Q: How does a small protein grip a site lined with greasy and aromatic side chains but edged with charges? That is the problem posed by this SRPBCC family protein from a Euryarchaeota archaeon.

Target: MIRLQMEDVFPLSLEGLWELLHAHMDEGGLHEIHPSVLRGRLVREGGTVEYMGRTFPREKVVERAYRIGGRSVTTTWNYRIEPPDRYAYDVTFPNGSTIRFDNRYASAAGGTLVKTTAEISLKRIPPFVARWVVRRSLDRSDREDLAYSKRQIRS

Starting minibinder: GRRRRVRLPFFYRDDDGDPQILDITVNARPDDERGFARAFSFLLRRISDEDDAARAFKKLARAFGLDDLIAAFLILRRNFYPLRRLLR

A model of the two together, with the target as the first chain:
Amino acid sequence: MIRLQMEDVFPLSLEGLWELLHAHMDEGGLHEIHPSVLRGRLVREGGTVEYMGRTFPREKVVERAYRIGGRSVTTTWNYRIEPPDRYAYDVTFPNGSTIRFDNRYASAAGGTLVKTTAEISLKRIPPFVARWVVRRSLDRSDREDLAYSKRQIRS
Amino acid sequence: GRRRRVRLPFFYRDDDGDPQILDITVNARPDDERGFARAFSFLLRRISDEDDAARAFKKLARAFGLDDLIAAFLILRRNFYPLRRLLR
């Protein structure tokens, strides 16, 4: 089990941050098409919460199939959606591996305090490989940061 | 497949930017954690470039049939990404 905790203050209001990151999770939102995702399927939704003129499911379960060469891996995503201050999910893999994210938001001086907890349990690999996977994923995210921000500003 | 031993070429650039090939032979099975660990450790000592290491990781993991691990890597890179982009 790898556990990460990260926090920082983001220069947007609580409402602005939620809209930027999570508005797509409203009722009827299925999934974002990622190059590695073959297909997504909405399995179920449970409960409702209204926030800023949108209706969100409190719980949402999605299956996503990831292309791995000539094969695929179907993952199950279980979302807990509690606007404006919590957005959490877990991903379950066929081999029993899990990835959990819990994002919590609060108003603070200078914007919104974001606290993220991640819990990663990768089956059938040595711990040092799991640590390398996590570290490399963080490093790649840092390098792609500016390019994504520019695309979001233009749209 | 049932292949017990596979020769895997790994292409990477060294510190001078010169192209290199590193061949290794592995008994690629999904239940051989030690074999994967040894091969991957050997690659990491030779490959310092981040993108080359990630390609080597995916190639090695695919050869061992560790598809769930590759999918986890893709997901982790995506899901850390939005928050860090906005916090810079």

A: The starting design lays its third helix along the target's strands, while its first two helices meet the target helix bearing Trp132. The structures are computed, and every change in binding is likewise a prediction rather than a measurement. Each mutant is compared with the incumbent, the best design so far, and edits always refer to the binder.

Q: What does R84I/L87R do?

A: The predicted effect is neutral. In the third helix, Ile84 settles against target Asp145, which arginine only grazed. Just beyond it, Arg87 gives up leucine's contacts with target Asp8 and Phe10, suggesting that this end contributes little.

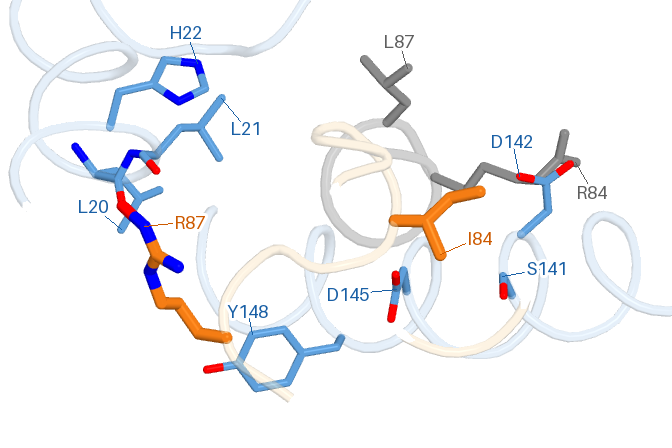
R84I/L87R near target Asp142 and Asp145, with the old binder laid onto the new pose, old side chains gray, new ones orange and target residues blue. Only one of the repeated predictions is pictured each time, with dashes for its possible hydrogen bonds; the text goes by what most predictions agree on, which may be fewer bonds.

Q: And E50A/I70Q/L76F/R84N?

A: It ranks far lower, and the pose shifts. Ala50 loses salt bridges to target Arg136 and Arg143, while Gln70 still meets target Ile68 and Asn84 meets Asp145. Phe76 keeps leucine's partners, target Ile99, Phe101 and Ile120, and reaches Leu4, Val134 and Leu138. The ring may crowd this pocket, though no edit is isolated.

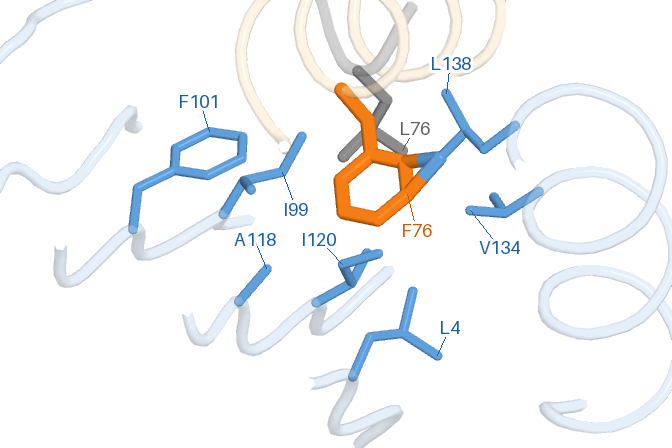
L76F among target Ile99, Phe101 and Ile120.

Q: What about A72L/F73S/N79R/L87M?

A: The rank holds, despite a shifted pose. Leu72 reaches past target Phe93 to Ile99 and Leu122. Ser73 trades contact with target Val133 and Arg136 for a hydrogen bond to Ser137. Arg79 exchanges a hydrogen bond to target Tyr89 for a salt bridge to Asp142, and Met87 finds target Gln152 and Ile153. Gains and losses may cancel.

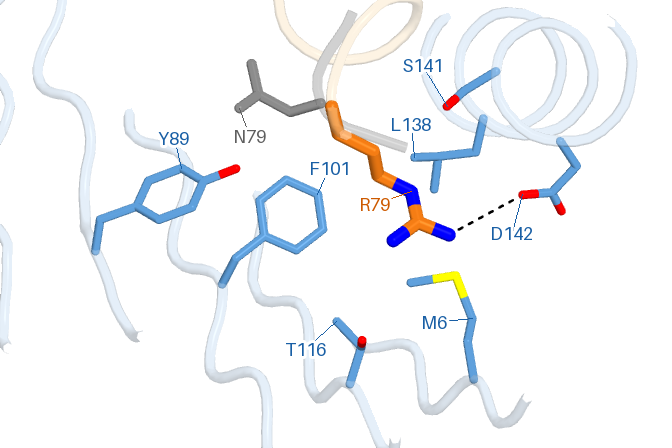
N79R near target Tyr89, Phe101 and Asp142.

Q: How does A71W/F80Y fare?

A: It is far less likely to bind, by the model, which finds no reliable placement. Ala71 sat against target Val73 and Phe93, and Phe80 among target Leu4, Phe101 and Leu138. Tryptophan may be too bulky, or tyrosine's hydroxyl may be costly to bury.

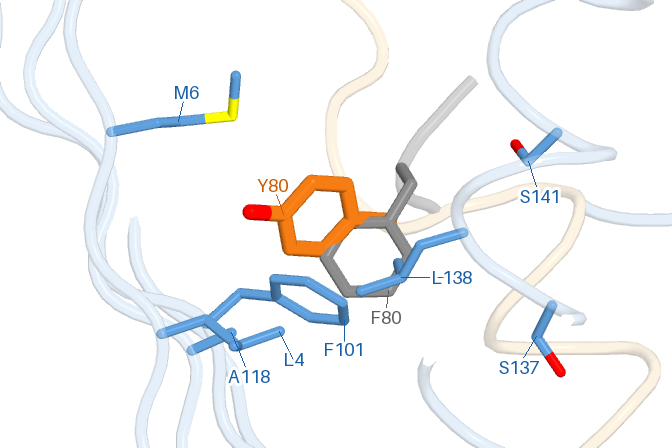
F80Y with target Leu4, Phe101 and Leu138.

Q: Take D67N/A71G/N79R/Y81F.

A: This set is expected to hurt. Asn67 loses the salt bridge to target Arg71, and Gly71 only brushes target Phe93. In a shifted pose, Arg79 pairs with target Asp142 and Phe81 meets target Ile33 and His34. Since N79R appeared in a neutral mutant, suspicion falls elsewhere, perhaps on glycine, which removes a methyl and tends to weaken helices.

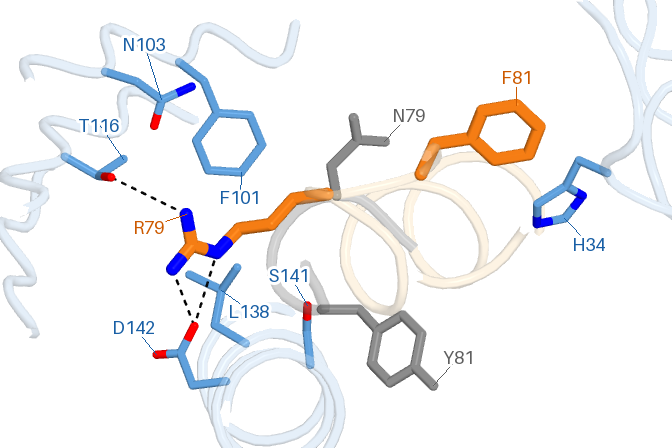
N79R/Y81F near target His34, Phe101 and Asp142.

Q: What comes of E33T/L83A?

A: Predicted binding stays level. In the first helix, Thr33 hydrogen-bonds to the backbone of target Arg124, a residue glutamate simply leaned on. Ala83 loses leucine's contacts with target Val114 and Thr116, possibly offsetting that bond.

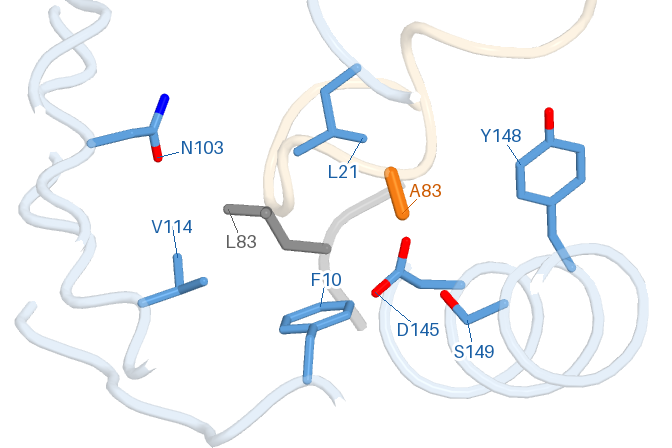
L83A near target Phe10, Leu21 and Val114.

Q: And D51E/R85H?

A: The rank is essentially unchanged. Glu51, in the second helix, keeps the salt bridge to target Arg140 but drops the one to Arg143, and His85 leaves target Asp145. These peripheral contacts seem expendable, and the starting design remains the incumbent.

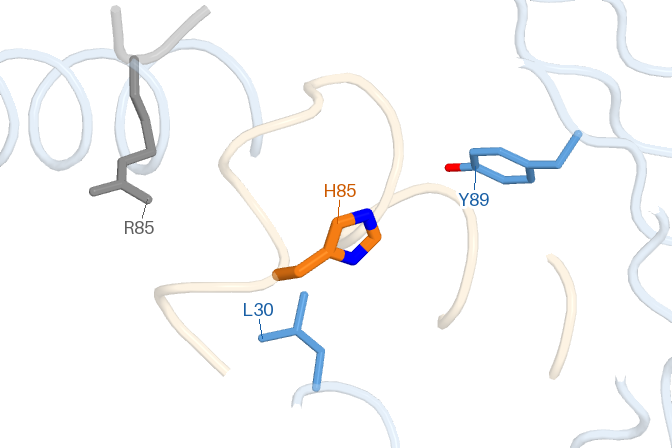
R85H with target Leu30 and Tyr89, the old binder laid onto the new pose.

Q: What happens with E33T/S41R?

A: It is predicted to bind more tightly and becomes the incumbent. Thr33 again bonds to the backbone of target Arg124. Arg41 lies against target Phe128, which serine scarcely reached, and binder Phe40 and Leu44 join it as Ala37 lets go. Arginine's long chain and flat, charged tip suit an aromatic ring. The earlier E33T mutant was neutral, which points toward S41R, although L83A clouds that comparison.

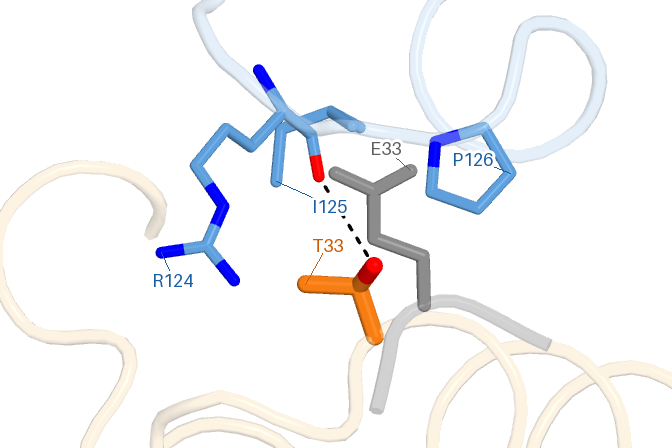
E33T beside target Arg124, Ile125 and Pro126.

Q: What does L69Y/L86I bring?

A: No clear change is predicted. Tyr69 retains leucine's contact with target Ile125, adds Leu122 and hydrogen-bonds to the backbone of Lys123. Ile86 keeps target Leu21 while swapping Leu20 for Phe10. The added contacts bring no evident reward, so neither edit is kept.

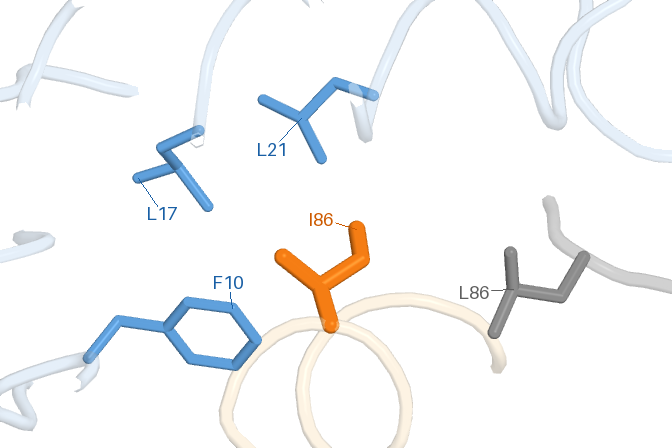
L86I near target Phe10, Leu17 and Leu21, the old binder laid onto the new pose.

Q: And F11P/L86R?

A: It ranks alongside the incumbent, though the pose moves. Position 11, in a binder strand, has no lasting target contact either way. Arg86 abandons target Leu20 and Leu21 and only skims Asp142, so that hydrophobic contact appears optional.

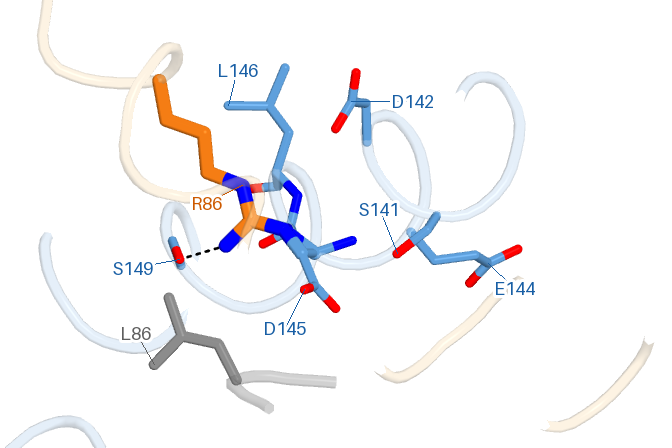
L86R near target Asp142 and Asp145, the old binder laid onto the new pose.

Q: How about L74R/N79Y?

A: The predicted effect is negligible. Arg74 touches target Ser36 and hydrogen-bonds to the backbone of target Arg67, where leucine made only glancing contacts. Tyr79 stays on target Trp77 but loses Phe101 and the hydrogen bond to Tyr89. One bond may compensate for the other.

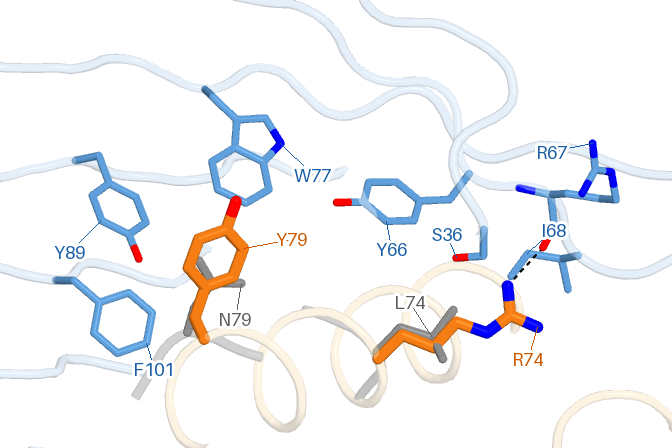
L74R/N79Y near target Ser36, Arg67, Trp77 and Tyr89.

Q: What of E50P/D51A/A53Q/L83A?

A: This mutant ranks higher and takes over as incumbent. Gln53 hydrogen-bonds to target Trp132, which alanine hardly reached. Pro50 sheds the salt bridges to target Arg136 and Arg143, but also an unfavorable closeness to Asp139. Position 51 has no steady partner before or after, and Ala83 nestles against target Phe10. The new bond and the relieved repulsion are plausible contributors, but neither is isolated. Losing the Glu50 bridges now looks an unlikely explanation for the earlier drop with E50A.

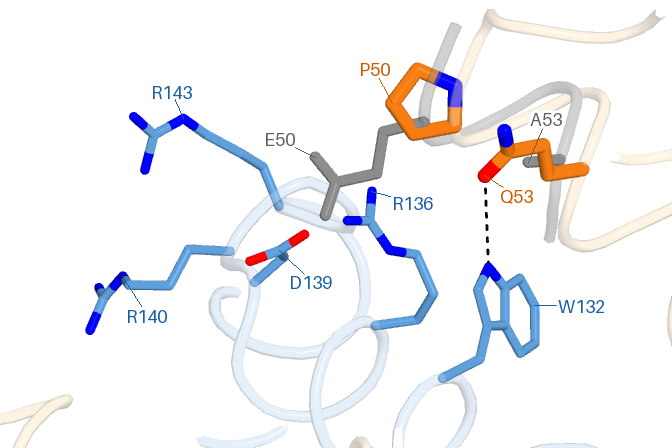
E50P/A53Q near target Trp132, Arg136 and Asp139.

Q: Consider D31K/A71R/Y81F/L87Y.

A: The predicted effect is strongly negative. Lys31, in a loop, puts positive charge beside target Arg124, and Arg71 meets target Ile68 and Val73 but loses Phe93. Phe81 turns from target Arg140 toward Met6 and Phe101, while position 87 stays unengaged. As the pose shifts, binder Thr33 loses its hydrogen bond to the target backbone. Repulsion and a charge on a greasy patch could both contribute.

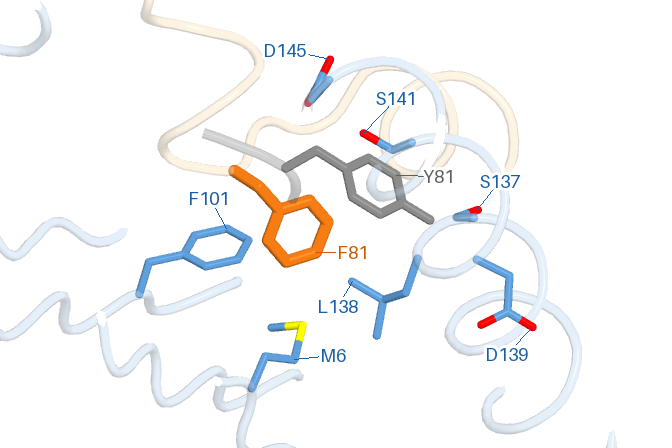
Y81F near target Met6, Phe101 and Leu138.

Q: And D67P/P82L?

A: It is expected neither to help nor to hurt. Pro67 forfeits the salt bridge to target Arg71 but rests against that residue, Ile68 and Val73. Leu82 loses proline's faint touch on target Leu21. Nonpolar contact may stand in for the bridge, and proline is often tolerated at a helix's start.

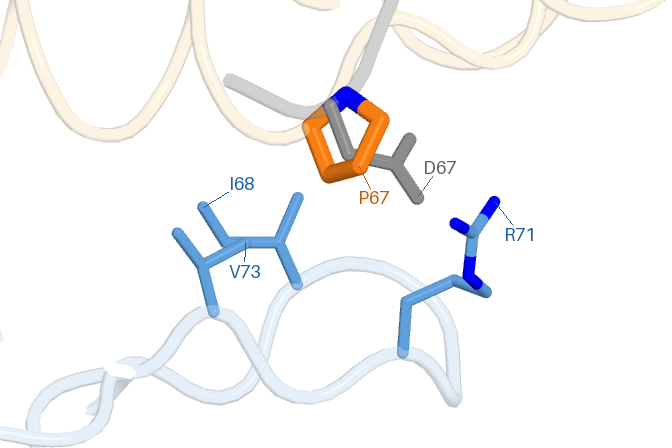
D67P beside target Ile68, Arg71 and Val73.

Q: What is the outcome for D31W/F57K/I70S/I75F?

A: It is predicted to bind much more weakly, with no trustworthy pose. Asp31 was marginal, but Phe57 covered target Trp132 and Val133, Ile70 met target Ile68, and Ile75 fitted among target Tyr66, Trp77, Val91 and Phe93. Making two hydrophobic residues polar while enlarging another could undo the fit, though the blame cannot be apportioned.

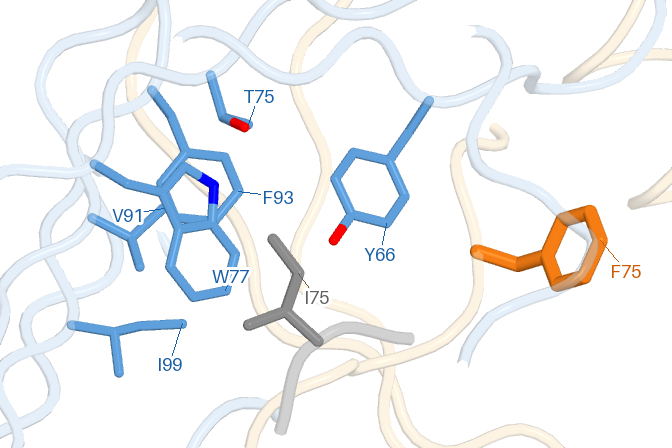
I75F among target Tyr66, Trp77, Val91 and Phe93, the mutant laid onto the earlier design's pose.

Q: And R41E/A71V/A72Y/F80I?

A: The mutant ranks lower. Glu41 still touches target Phe128, though an acid suits a ring face less well. Val71 adds target Tyr66 and Ile68, and Tyr72 stretches out to hydrogen-bond with the backbone of target Thr98 and Ser121. Ile80 loses target Leu4, Phe101, Ala118, Ile120 and Val134. An underfilled pocket is a reasonable suspect, among others.

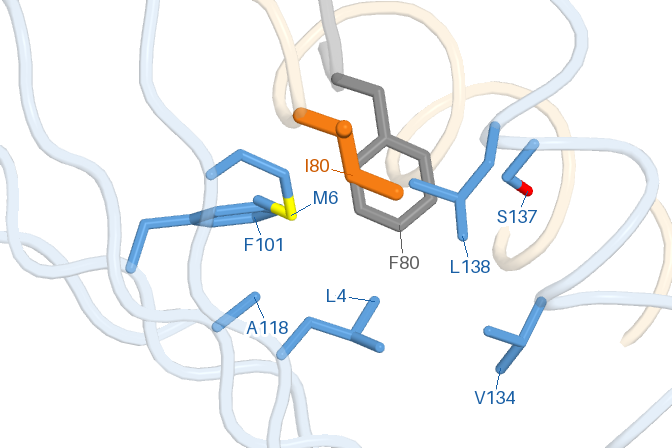
F80I near target Leu4, Met6, Phe101 and Leu138.

Q: What does A71L/L86R do?

A: Predicted binding is about the same. Leu71 keeps target Val73 and Phe93 and adds Tyr66 and Ile68, while Arg86 leaves target Phe10, Leu20 and Leu21. Since L86R was also in an earlier neutral mutant, position 71 seems to have room for a moderately larger nonpolar side chain.

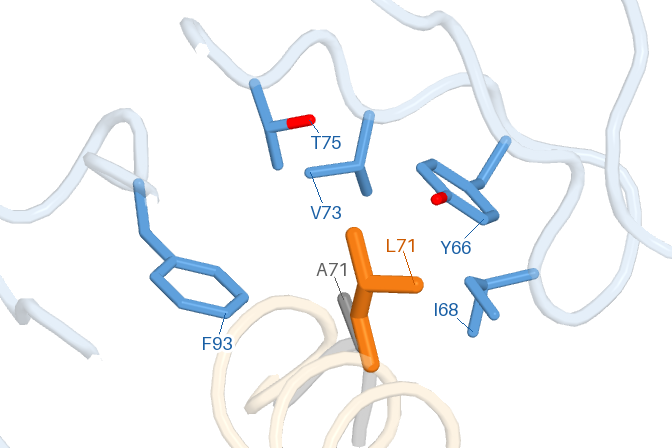
A71L among target Tyr66, Ile68, Val73 and Phe93.

Q: Which design is best overall?

A: The one carrying E33T/S41R/E50P/D51A/A53Q/L83A, which ranks above the start and has a confidently modelled interface.

Final sequence: GRRRRVRLPFFYRDDDGDPQILDITVNARPDDTRGFARAFRFLLRRISDPADQARAFKKLARAFGLDDLIAAFLILRRNFYPARRLLR

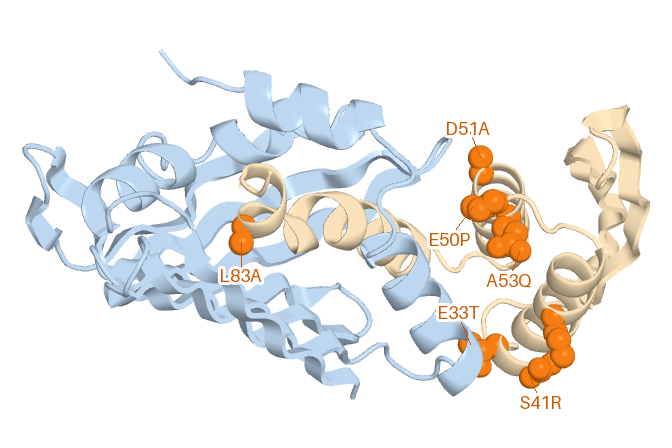
The final complex, with the target pale blue, the binder pale orange and side chains differing from the start as orange spheres.

Q: So what does this target want from a binder?

A: The predictions favor a hydrophobic third helix: Ile75 among the target's strand aromatics, Leu76 against target Ile99 and Ile120, and Phe80 filling the pocket around target Leu4, Phe101 and Leu138. Every mutant altering these ranked lower, though always with other edits present. Binder position 71 accepts alanine or leucine, and binder Phe40 and Phe57 cover target Trp132.

The predicted gains come around this core, with threonine at 33 bonding to the target backbone, arginine at 41 against target Phe128, glutamine at 53 bonding to target Trp132, and the acids at 50 and 51 removed. Binder positions 79 and 83 to 87 look tolerant, and several salt bridges seem dispensable.

The predictions argue, tentatively, against glycine, tryptophan or arginine at 71, larger rings at 75 and 76, replacing Phe80, polar residues at 57 and 70, and positive charge at 31, beside target Arg124.